The target was the ribosome maturation factor RimP from unclassified Elusimicrobiota.

Target sequence: MDKISEIEQAIKPVLTQNRFELIETQYRREDGRWVVRLFIDKSEDSGQAGGRVTLDDCARVSDLAGDALDTVNVVDSRYVLEVSSPGVNRPLKTEAHFKKAVGQPVKVSTYAPVAEGSLQKNFKGELVGFQNETLEVEDITSGRVSIPLPAVAKANLDLI

Starting antibody Fv, numbered sequentially along each chain: VH: EVQLVESGGGLVQPGGSLRLSCATSGYTIDDSEIHWMRQAPGKGLEWVAGINPKVGHKSHNQRFMDRFTISVDKSTSTAYMQMNSLRAEDTAVYYCARVDLELPEEITWYFDVWGQGTLVTVSS VL: DIQMTQSPSSLSASVGDRVTITCRASQDIGNYLNWYQQKPGKAPKLLIYYADSLESGVPSRFSGSGSGTDYTLTISSLQPEDFATYYCQQALYAPATFGQGTKVEIK

Structure prediction before any mutation:
Amino acid sequence: MDKISEIEQAIKPVLTQNRFELIETQYRREDGRWVVRLFIDKSEDSGQAGGRVTLDDCARVSDLAGDALDTVNVVDSRYVLEVSSPGVNRPLKTEAHFKKAVGQPVKVSTYAPVAEGSLQKNFKGELVGFQNETLEVEDITSGRVSIPLPAVAKANLDLI
Amino acid sequence: EVQLVESGGGLVQPGGSLRLSCATSGYTIDDSEIHWMRQAPGKGLEWVAGINPKVGHKSHNQRFMDRFTISVDKSTSTAYMQMNSLRAEDTAVYYCARVDLELPEEITWYFDVWGQGTLVTVSS
Amino acid sequence: DIQMTQSPSSLSASVGDRVTITCRASQDIGNYLNWYQQKPGKAPKLLIYYADSLESGVPSRFSGSGSGTDYTLTISSLQPEDFATYYCQQALYAPATFGQGTKVEIK
């Protein structure tokens, strides 16, 4: 088990208990110091990053995660713990993410063209629905497009 | 550092066949699509076919679909185009080019790296 | 298929001139328009993608503009290495199609 997996295993339970989602973990040497960097969101709103996680939330997670890491002694070197949100344009990966993102602007890339006669593999616009493992996007170029979830290569909120 | 190198061109009789190769290097083949274009002497460019190696999806220009087929061998990082029932009008330089799938831009089907081309001459 | 019509088919210009090449699509292509440069005996080189985005390593004297059916490639100050044939290409409708080309020659 690598160090990032050990860190995540130690902290995920306490973050989940406190209604946070761990999006990403970094463990690397910066400026001569080890840095553990956690990217978090609130677990009840997977489509709304940044504007929903406050500085107080980050401070609280820093306390919770710091205590968890120290209790298990996962990082036995001196380190800096940083907690941030991933920003407003959160990746969308699961059915739950897409369901919560309905009504929001998104960017979606597909592995192949999804509409007859079209070369388009990149879509930008409002996610107007998600049903039967299928995205409905109001694309700024092609209008309403149906994209099966398995065809999605990458998707993000497109709020800014 | 990213390179595509075509091979397999040459002189062939009408009705004959050739297999073109596009050897790729400098990137992971699953991170891009590979496409074939052709250019008849003194003429413009024409898209022929493309493949997404990661998922195996193929696209073909309907004008060539029954005579030209595209494939990829991931173990050698090489794409192929089998050309059958060749005609004089198929005489052209054939290029392979890539579409980078790791750049989440708002566009598709721009060919950012091209090979040097391989000449196919179909002549009695 | 979407027909791409370039104008002019050829032009002669001096080093330092501003050069403008136009491309018209037979229907609205939603800014899915790319520009390539091709020198004799060489493969095409991507200059501009998505109507106005400059490819990495391409000099800033190249620029693209336009929308809908009408697009323009501009070379603000022509250099000796810019004498080539230029092609537009639409990327919205299958099959992908290219313009017939515009040859830029030294005067």

All structures and binding outcomes described here were computed, not measured.

Round one combined heavy-chain E106G with light-chain A94V/A96T. E106 had rested against target K124, A94 had made a backbone hydrogen bond to target G117 while touching L119, and A96 had grazed that same leucine. The predicted effect was negative. The variant could not be placed reliably, so no single replacement could be blamed.

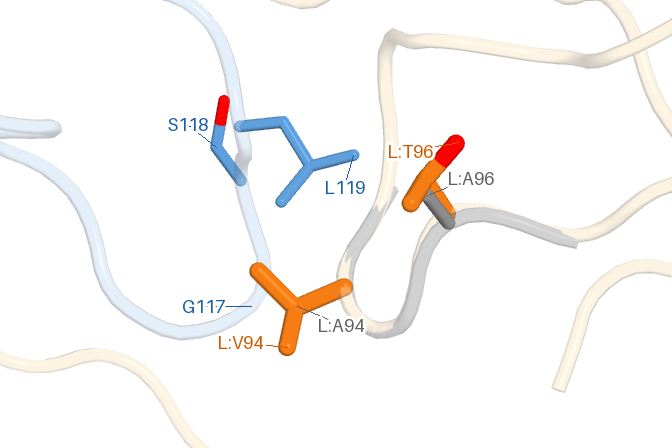
Light-chain A94V/A96T near target G117, S118 and L119, with old side chains gray, new ones orange and target residues blue. These views use one predicted model apiece and draw its polar contacts as dashes; only those that persist from model to model count as bonds in the text.

Round two, again from the starting design, paired heavy-chain E106D with light-chain L92R/A94N. L92 had hydrogen-bonded backbone to backbone with target L119 and lain against Q120 and T141. This gave a predicted loss and no dependable binding geometry. The snug fit of light-chain 92 and 94 against the target loop may have been disturbed.

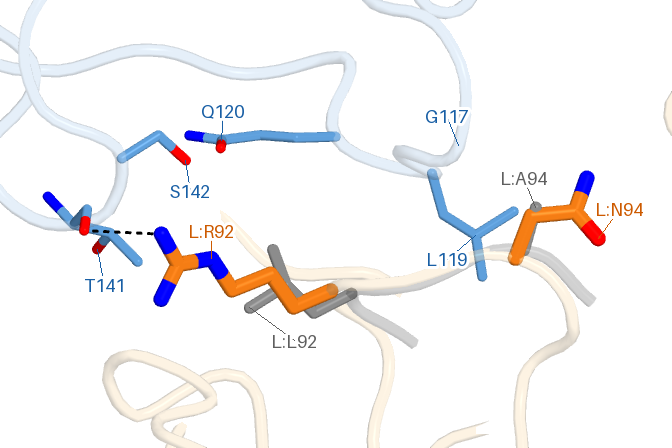
Light-chain L92R/A94N beside target G117, L119, Q120 and T141.

Next came heavy-chain I107K and light-chain G30E. I107 had bonded through its backbone to target N122, while G30 had only brushed target T141. The result was a predicted loss, with the placement too uncertain to explain it. The starting design remained the running best.

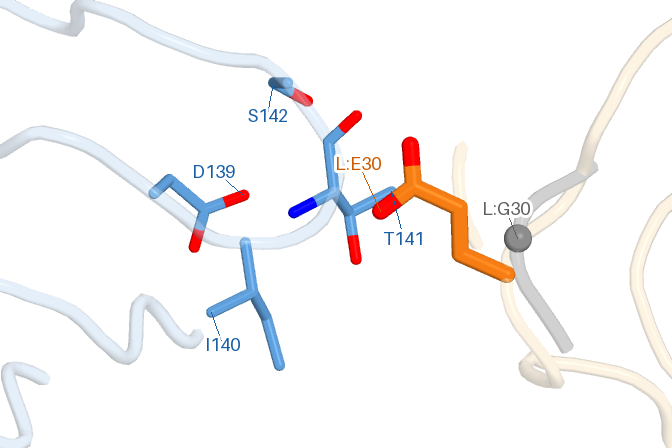
Light-chain G30E near target D139, I140, T141 and S142.

Round four tried heavy-chain K54L/T108D. K54 had leaned on target Y111, and T108 had touched target K121 and hydrogen-bonded to the backbone of L119. The predicted effect was positive, and this became the running best. L54 kept the tyrosine contact, while D108 bonded to the target backbone at K121 and N122, and to the N122 side chain. A carboxylate plausibly suited these hydrogen-bond donors, though the leucine may have contributed too.

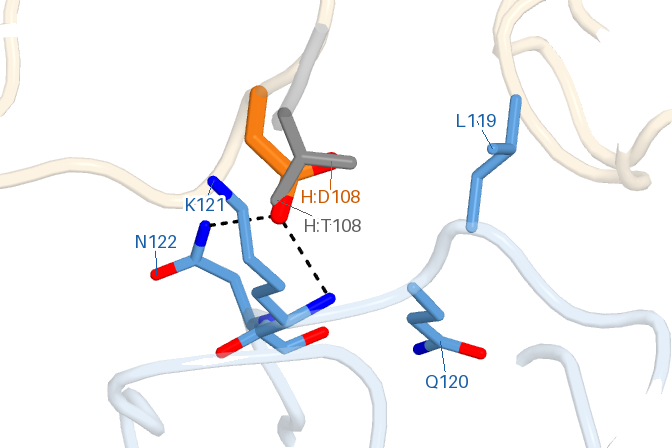
Heavy-chain T108D with target L119, Q120, K121 and N122.

Round five brought heavy-chain L54I/H57L and light-chain A94I. The old residues had touched target Y111, A112 and the G117 loop, respectively. A large predicted loss followed, without a trustworthy complex. Every design that enlarged light-chain A94 had now done worse, hinting at limited room, although that position was never changed alone.

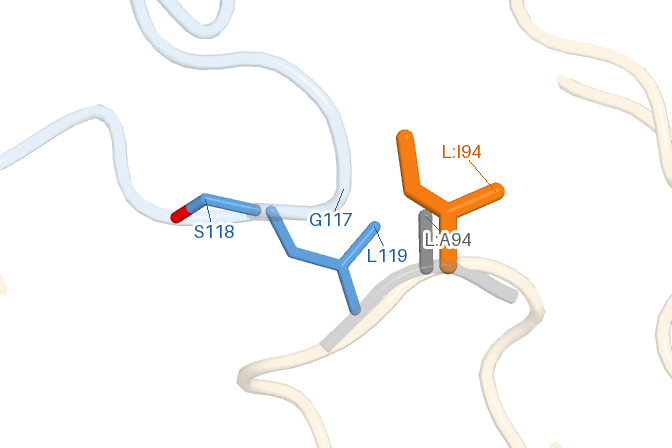
Light-chain A94I beside target G117, S118 and L119.

In round six, heavy-chain H57Y/P104F accompanied light-chain Y93H. H57 had touched target A112, P104 had lacked a steady partner, and Y93 had skimmed target G117 and L119. The predicted gain made this the running best. Y57 reached target P113 as well as A112, F104 settled against target K107 and K154, and H93 stayed peripheral. Aromatic rings can cover proline and the hydrocarbon stems of lysines, which may have outweighed the contacts lost by heavy-chain L54 and D108.

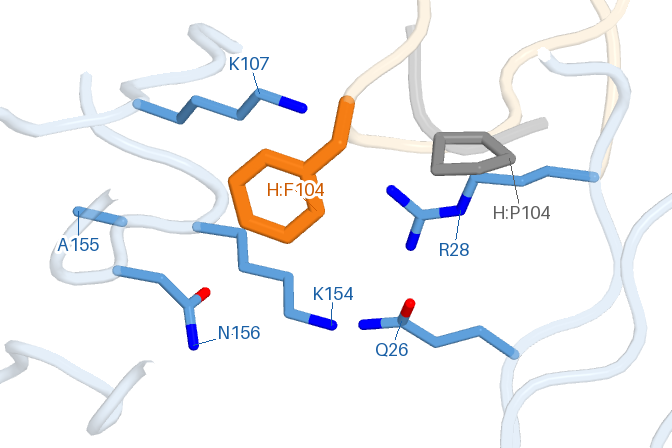
Heavy-chain P104F among target K107, K154, A155 and N156.

Round seven joined heavy-chain N52L to light-chain H93V. N52 had hydrogen-bonded to the backbone of target Y111, whereas H93 had made only glancing contact. The predicted effect was strongly negative. No reliable arrangement emerged to show which replacement was responsible.

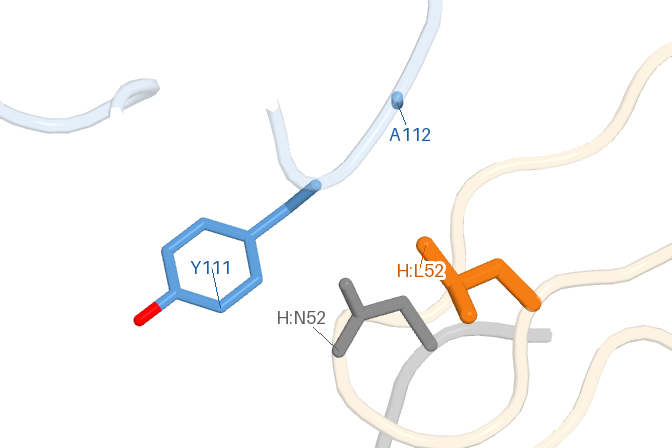
Heavy-chain N52L next to target Y111 and A112.

Round eight changed the same asparagine alone, with heavy-chain N52I. This was a predicted gain and was carried forward. I52 traded the hydrogen bond for packing against target A112 and K121, and heavy-chain D108 recovered its bond to the backbone of target N122. The asparagine's bond was evidently dispensable. Isoleucine's shape may have fitted better than leucine's, but the leucine had come with another replacement.

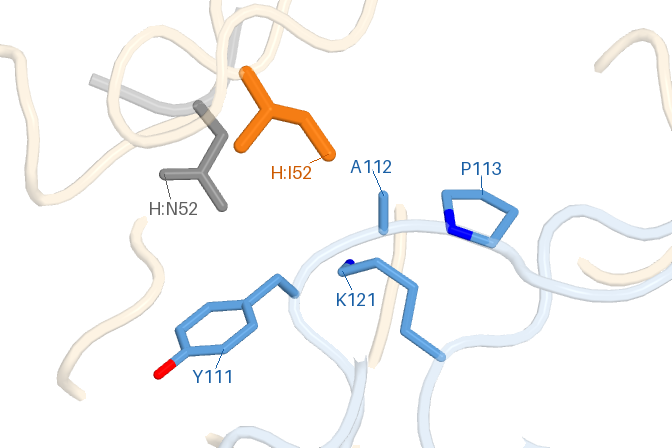
Heavy-chain N52I with target Y111, A112, P113 and K121.

Round nine introduced heavy-chain L101Q/L103P. L101 had just reached target K121, and L103 had held no lasting contact. The predicted effect was positive, giving a new running best. Q101 remained marginal, P103 met target K154, and heavy-chain F104 added packing against target V108 and a backbone hydrogen bond to S109. Heavy-chain E106 lost a salt bridge to target K107, and D108 its bond to the N122 backbone. Proline may have steadied CDR-H3 against the target's strands, though it was not tested separately.

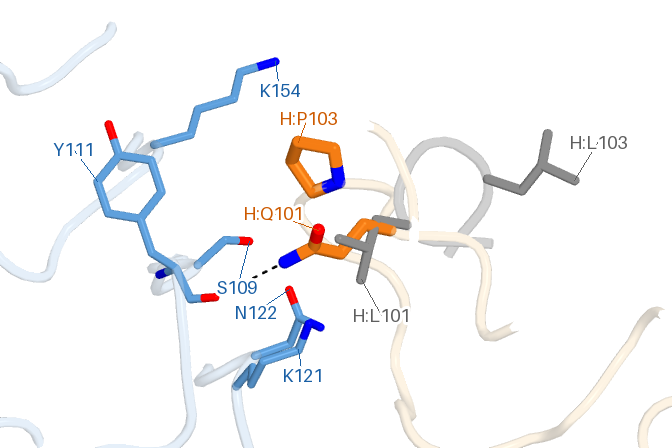
Heavy-chain L101Q/L103P near target S109, Y111, K121 and K154.

Heavy-chain E105D, in round ten, shortened a residue whose backbone had bonded to target N122. The predicted effect was neutral, and the running best stood. D105 only grazed target R28, R29 and N122, suggesting that little depended on the original bond.

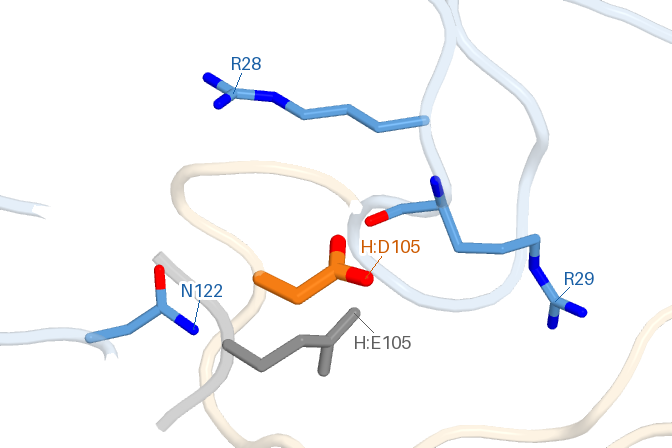
Heavy-chain E105D near target R28, R29 and N122.

Round eleven combined heavy-chain I52L/F104L with light-chain H93D. I52 had touched target A112, and H93 had sat at the interface's edge. F104 had spanned target K107 to S109 and K154 to N156, with backbone bonds to S109 and N122. The predicted loss was large, and the complex could not be modelled with confidence. Leucine may have covered too little of the phenylalanine's patch, but this was also the second poor result with leucine at heavy-chain 52.

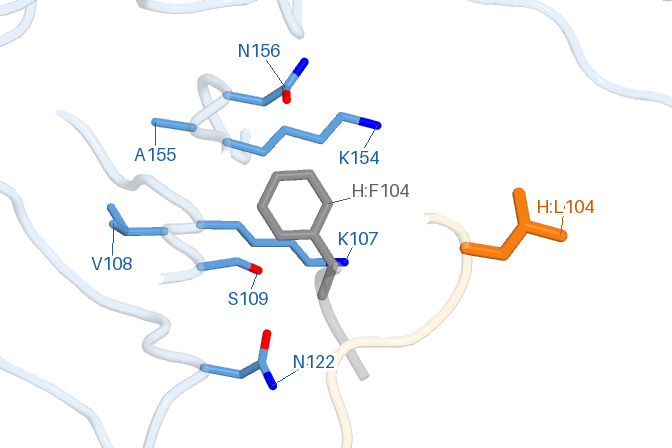
Heavy-chain F104L against target K107 to S109 and K154 to N156.

Round twelve made light-chain Y32Q/L92Y. Both old residues had pressed against target Q120 and T141, and Y32 had also hydrogen-bonded to Q120. The pair produced a large predicted loss. Q32 merely brushed T141, and Y92 kept only the backbone bond to target L119. Heavy-chain D108 shifted toward target L119 and Q120, losing a salt bridge with K121. The light chain's lost hold on Q120 and T141 was a likely cause.

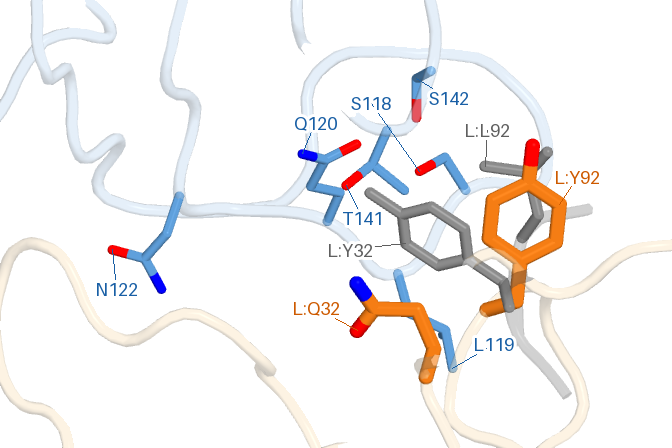
Light-chain Y32Q/L92Y around target L119, Q120 and T141.

In round thirteen, heavy-chain V55F enlarged a residue that had rested on target Y111. The predicted effect was strongly negative. F55 still touched the tyrosine, but heavy-chain F104 lost its packing on target S109, and D108 exchanged its salt bridge with target K121 for a bond to the N122 backbone. The extra bulk may have pushed the antibody out of its best position.

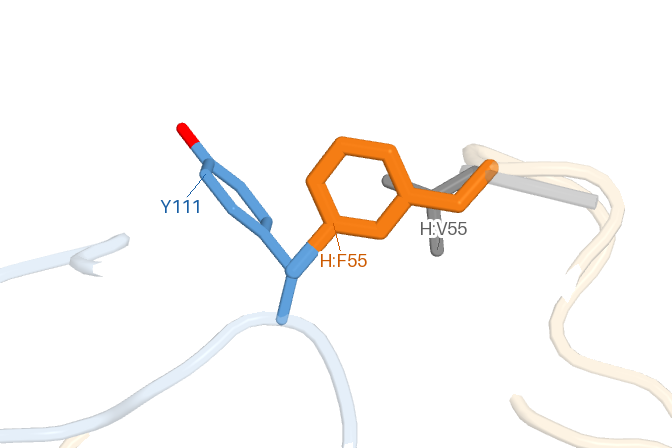
Heavy-chain V55F beside target Y111.

Round fourteen tested heavy-chain F104N, replacing the ring that had lain across two target strands. A predicted loss resulted. N104 made only a hydrogen bond to target K154. Heavy-chain E106 regained its salt bridge to target K107, while D108 lost its own to K121. A small polar side chain apparently could not substitute for broad aromatic packing.

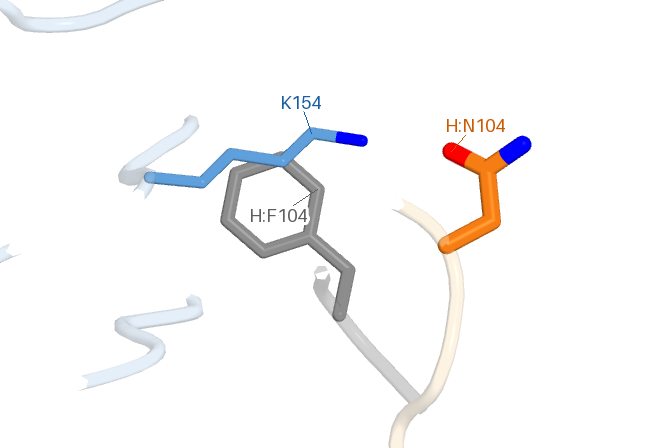
Heavy-chain F104N with target K154.

Round fifteen was heavy-chain L54F/V55W/D108E. L54 and V55 had touched target Y111, and D108 had paired with target K121 and hydrogen-bonded to N122. The predicted loss was large. Both new rings met Y111, W55 also reached target A112 and A151, and E108 bonded around K121 and N122 without the salt bridge. Added contact had not helped, and bulk at heavy-chain 55 was again a suspect.

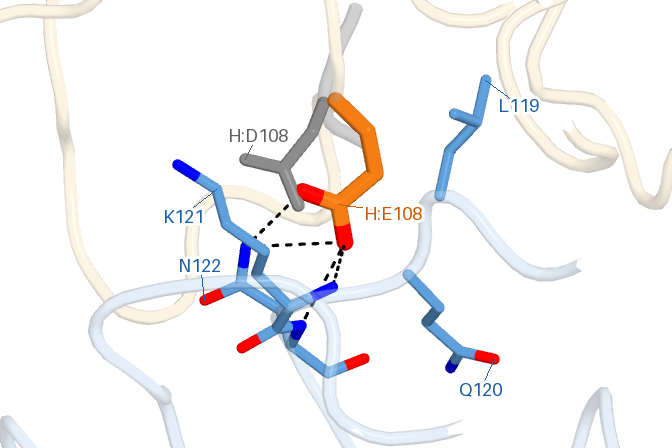
Heavy-chain D108E with target L119, Q120, K121 and N122.

Round sixteen put together heavy-chain Y57W and light-chain P95W. Y57 had covered target A112 and P113, while P95 had lacked a stable target contact. The predicted effect was strongly negative, with no credible placement. Tryptophan may have crowded the site, or losing the proline may have reshaped CDR-L3.

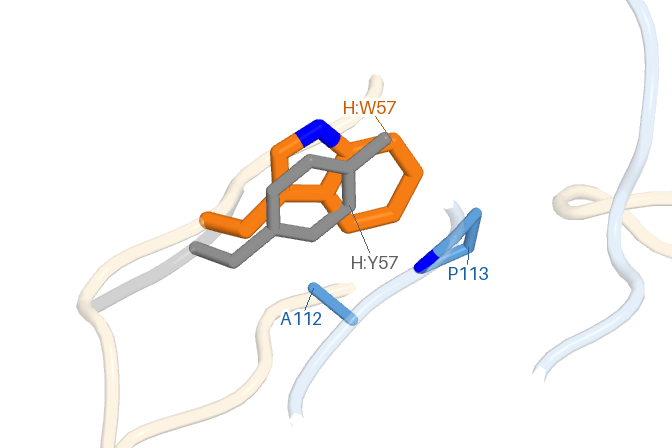
Heavy-chain Y57W near target A112 and P113.

Round seventeen tried heavy-chain I107S, at a position that by then had no consistent target contact. There was no clear predicted change, and it was not kept. S107 grazed target N122, and heavy-chain D108 swapped its salt bridge with target K121 for a bond to the N122 backbone. Losing that salt bridge was therefore probably not enough to explain the earlier losses.

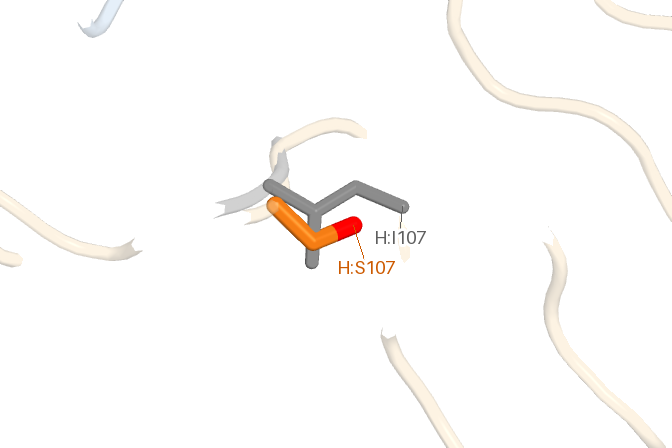
Heavy-chain I107S, with no target residue close enough to be drawn.

The best design overall came from round nine, carrying heavy-chain N52I/K54L/H57Y/L101Q/L103P/P104F/T108D and light-chain Y93H. It represented a large predicted gain over the start, with a moderately confident modelled interface.

Final sequence: VH: EVQLVESGGGLVQPGGSLRLSCATSGYTIDDSEIHWMRQAPGKGLEWVAGIIPLVGYKSHNQRFMDRFTISVDKSTSTAYMQMNSLRAEDTAVYYCARVDQEPFEEIDWYFDVWGQGTLVTVSS VL: DIQMTQSPSSLSASVGDRVTITCRASQDIGNYLNWYQQKPGKAPKLLIYYADSLESGVPSRFSGSGSGTDYTLTISSLQPEDFATYYCQQALHAPATFGQGTKVEIK

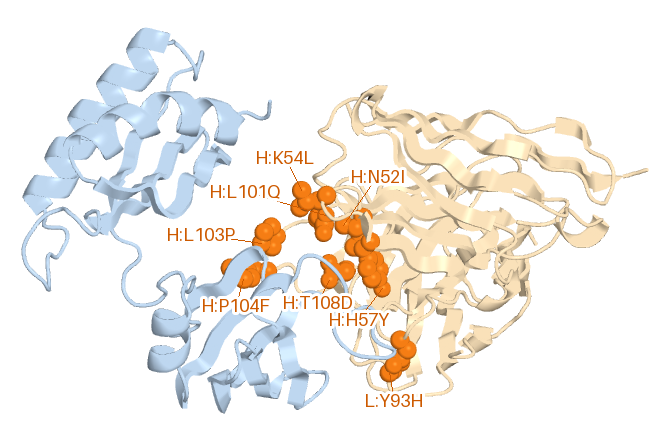
The whole final complex, with the target pale blue, the binder pale orange and side chains that differ from the start as orange spheres.

Against this target, the predictions favored an aromatic ring at heavy-chain 104, supported by P103, across the target strands bearing K107 and K154. Around target Y111 to P113, they favored isoleucine, leucine, valine and tyrosine at heavy-chain 52, 54, 55 and 57. Target K121 and N122 suited acidic partners, with heavy-chain D108 meeting both and E33 pairing with the lysine. The best model also kept heavy-chain W109 on target L119, and light-chain Y32, L92 and A94 against target G117 to Q120 and T141. Heavy-chain 105 and 107 tolerated the smaller residues tried there.

The clearest things to avoid were a bulky ring at heavy-chain 55 and a small polar residue at 104. On evidence from combined replacements only, the predictions also disfavored leucine at heavy-chain 52, larger residues at light-chain 94, and disturbing light-chain Y32 and L92.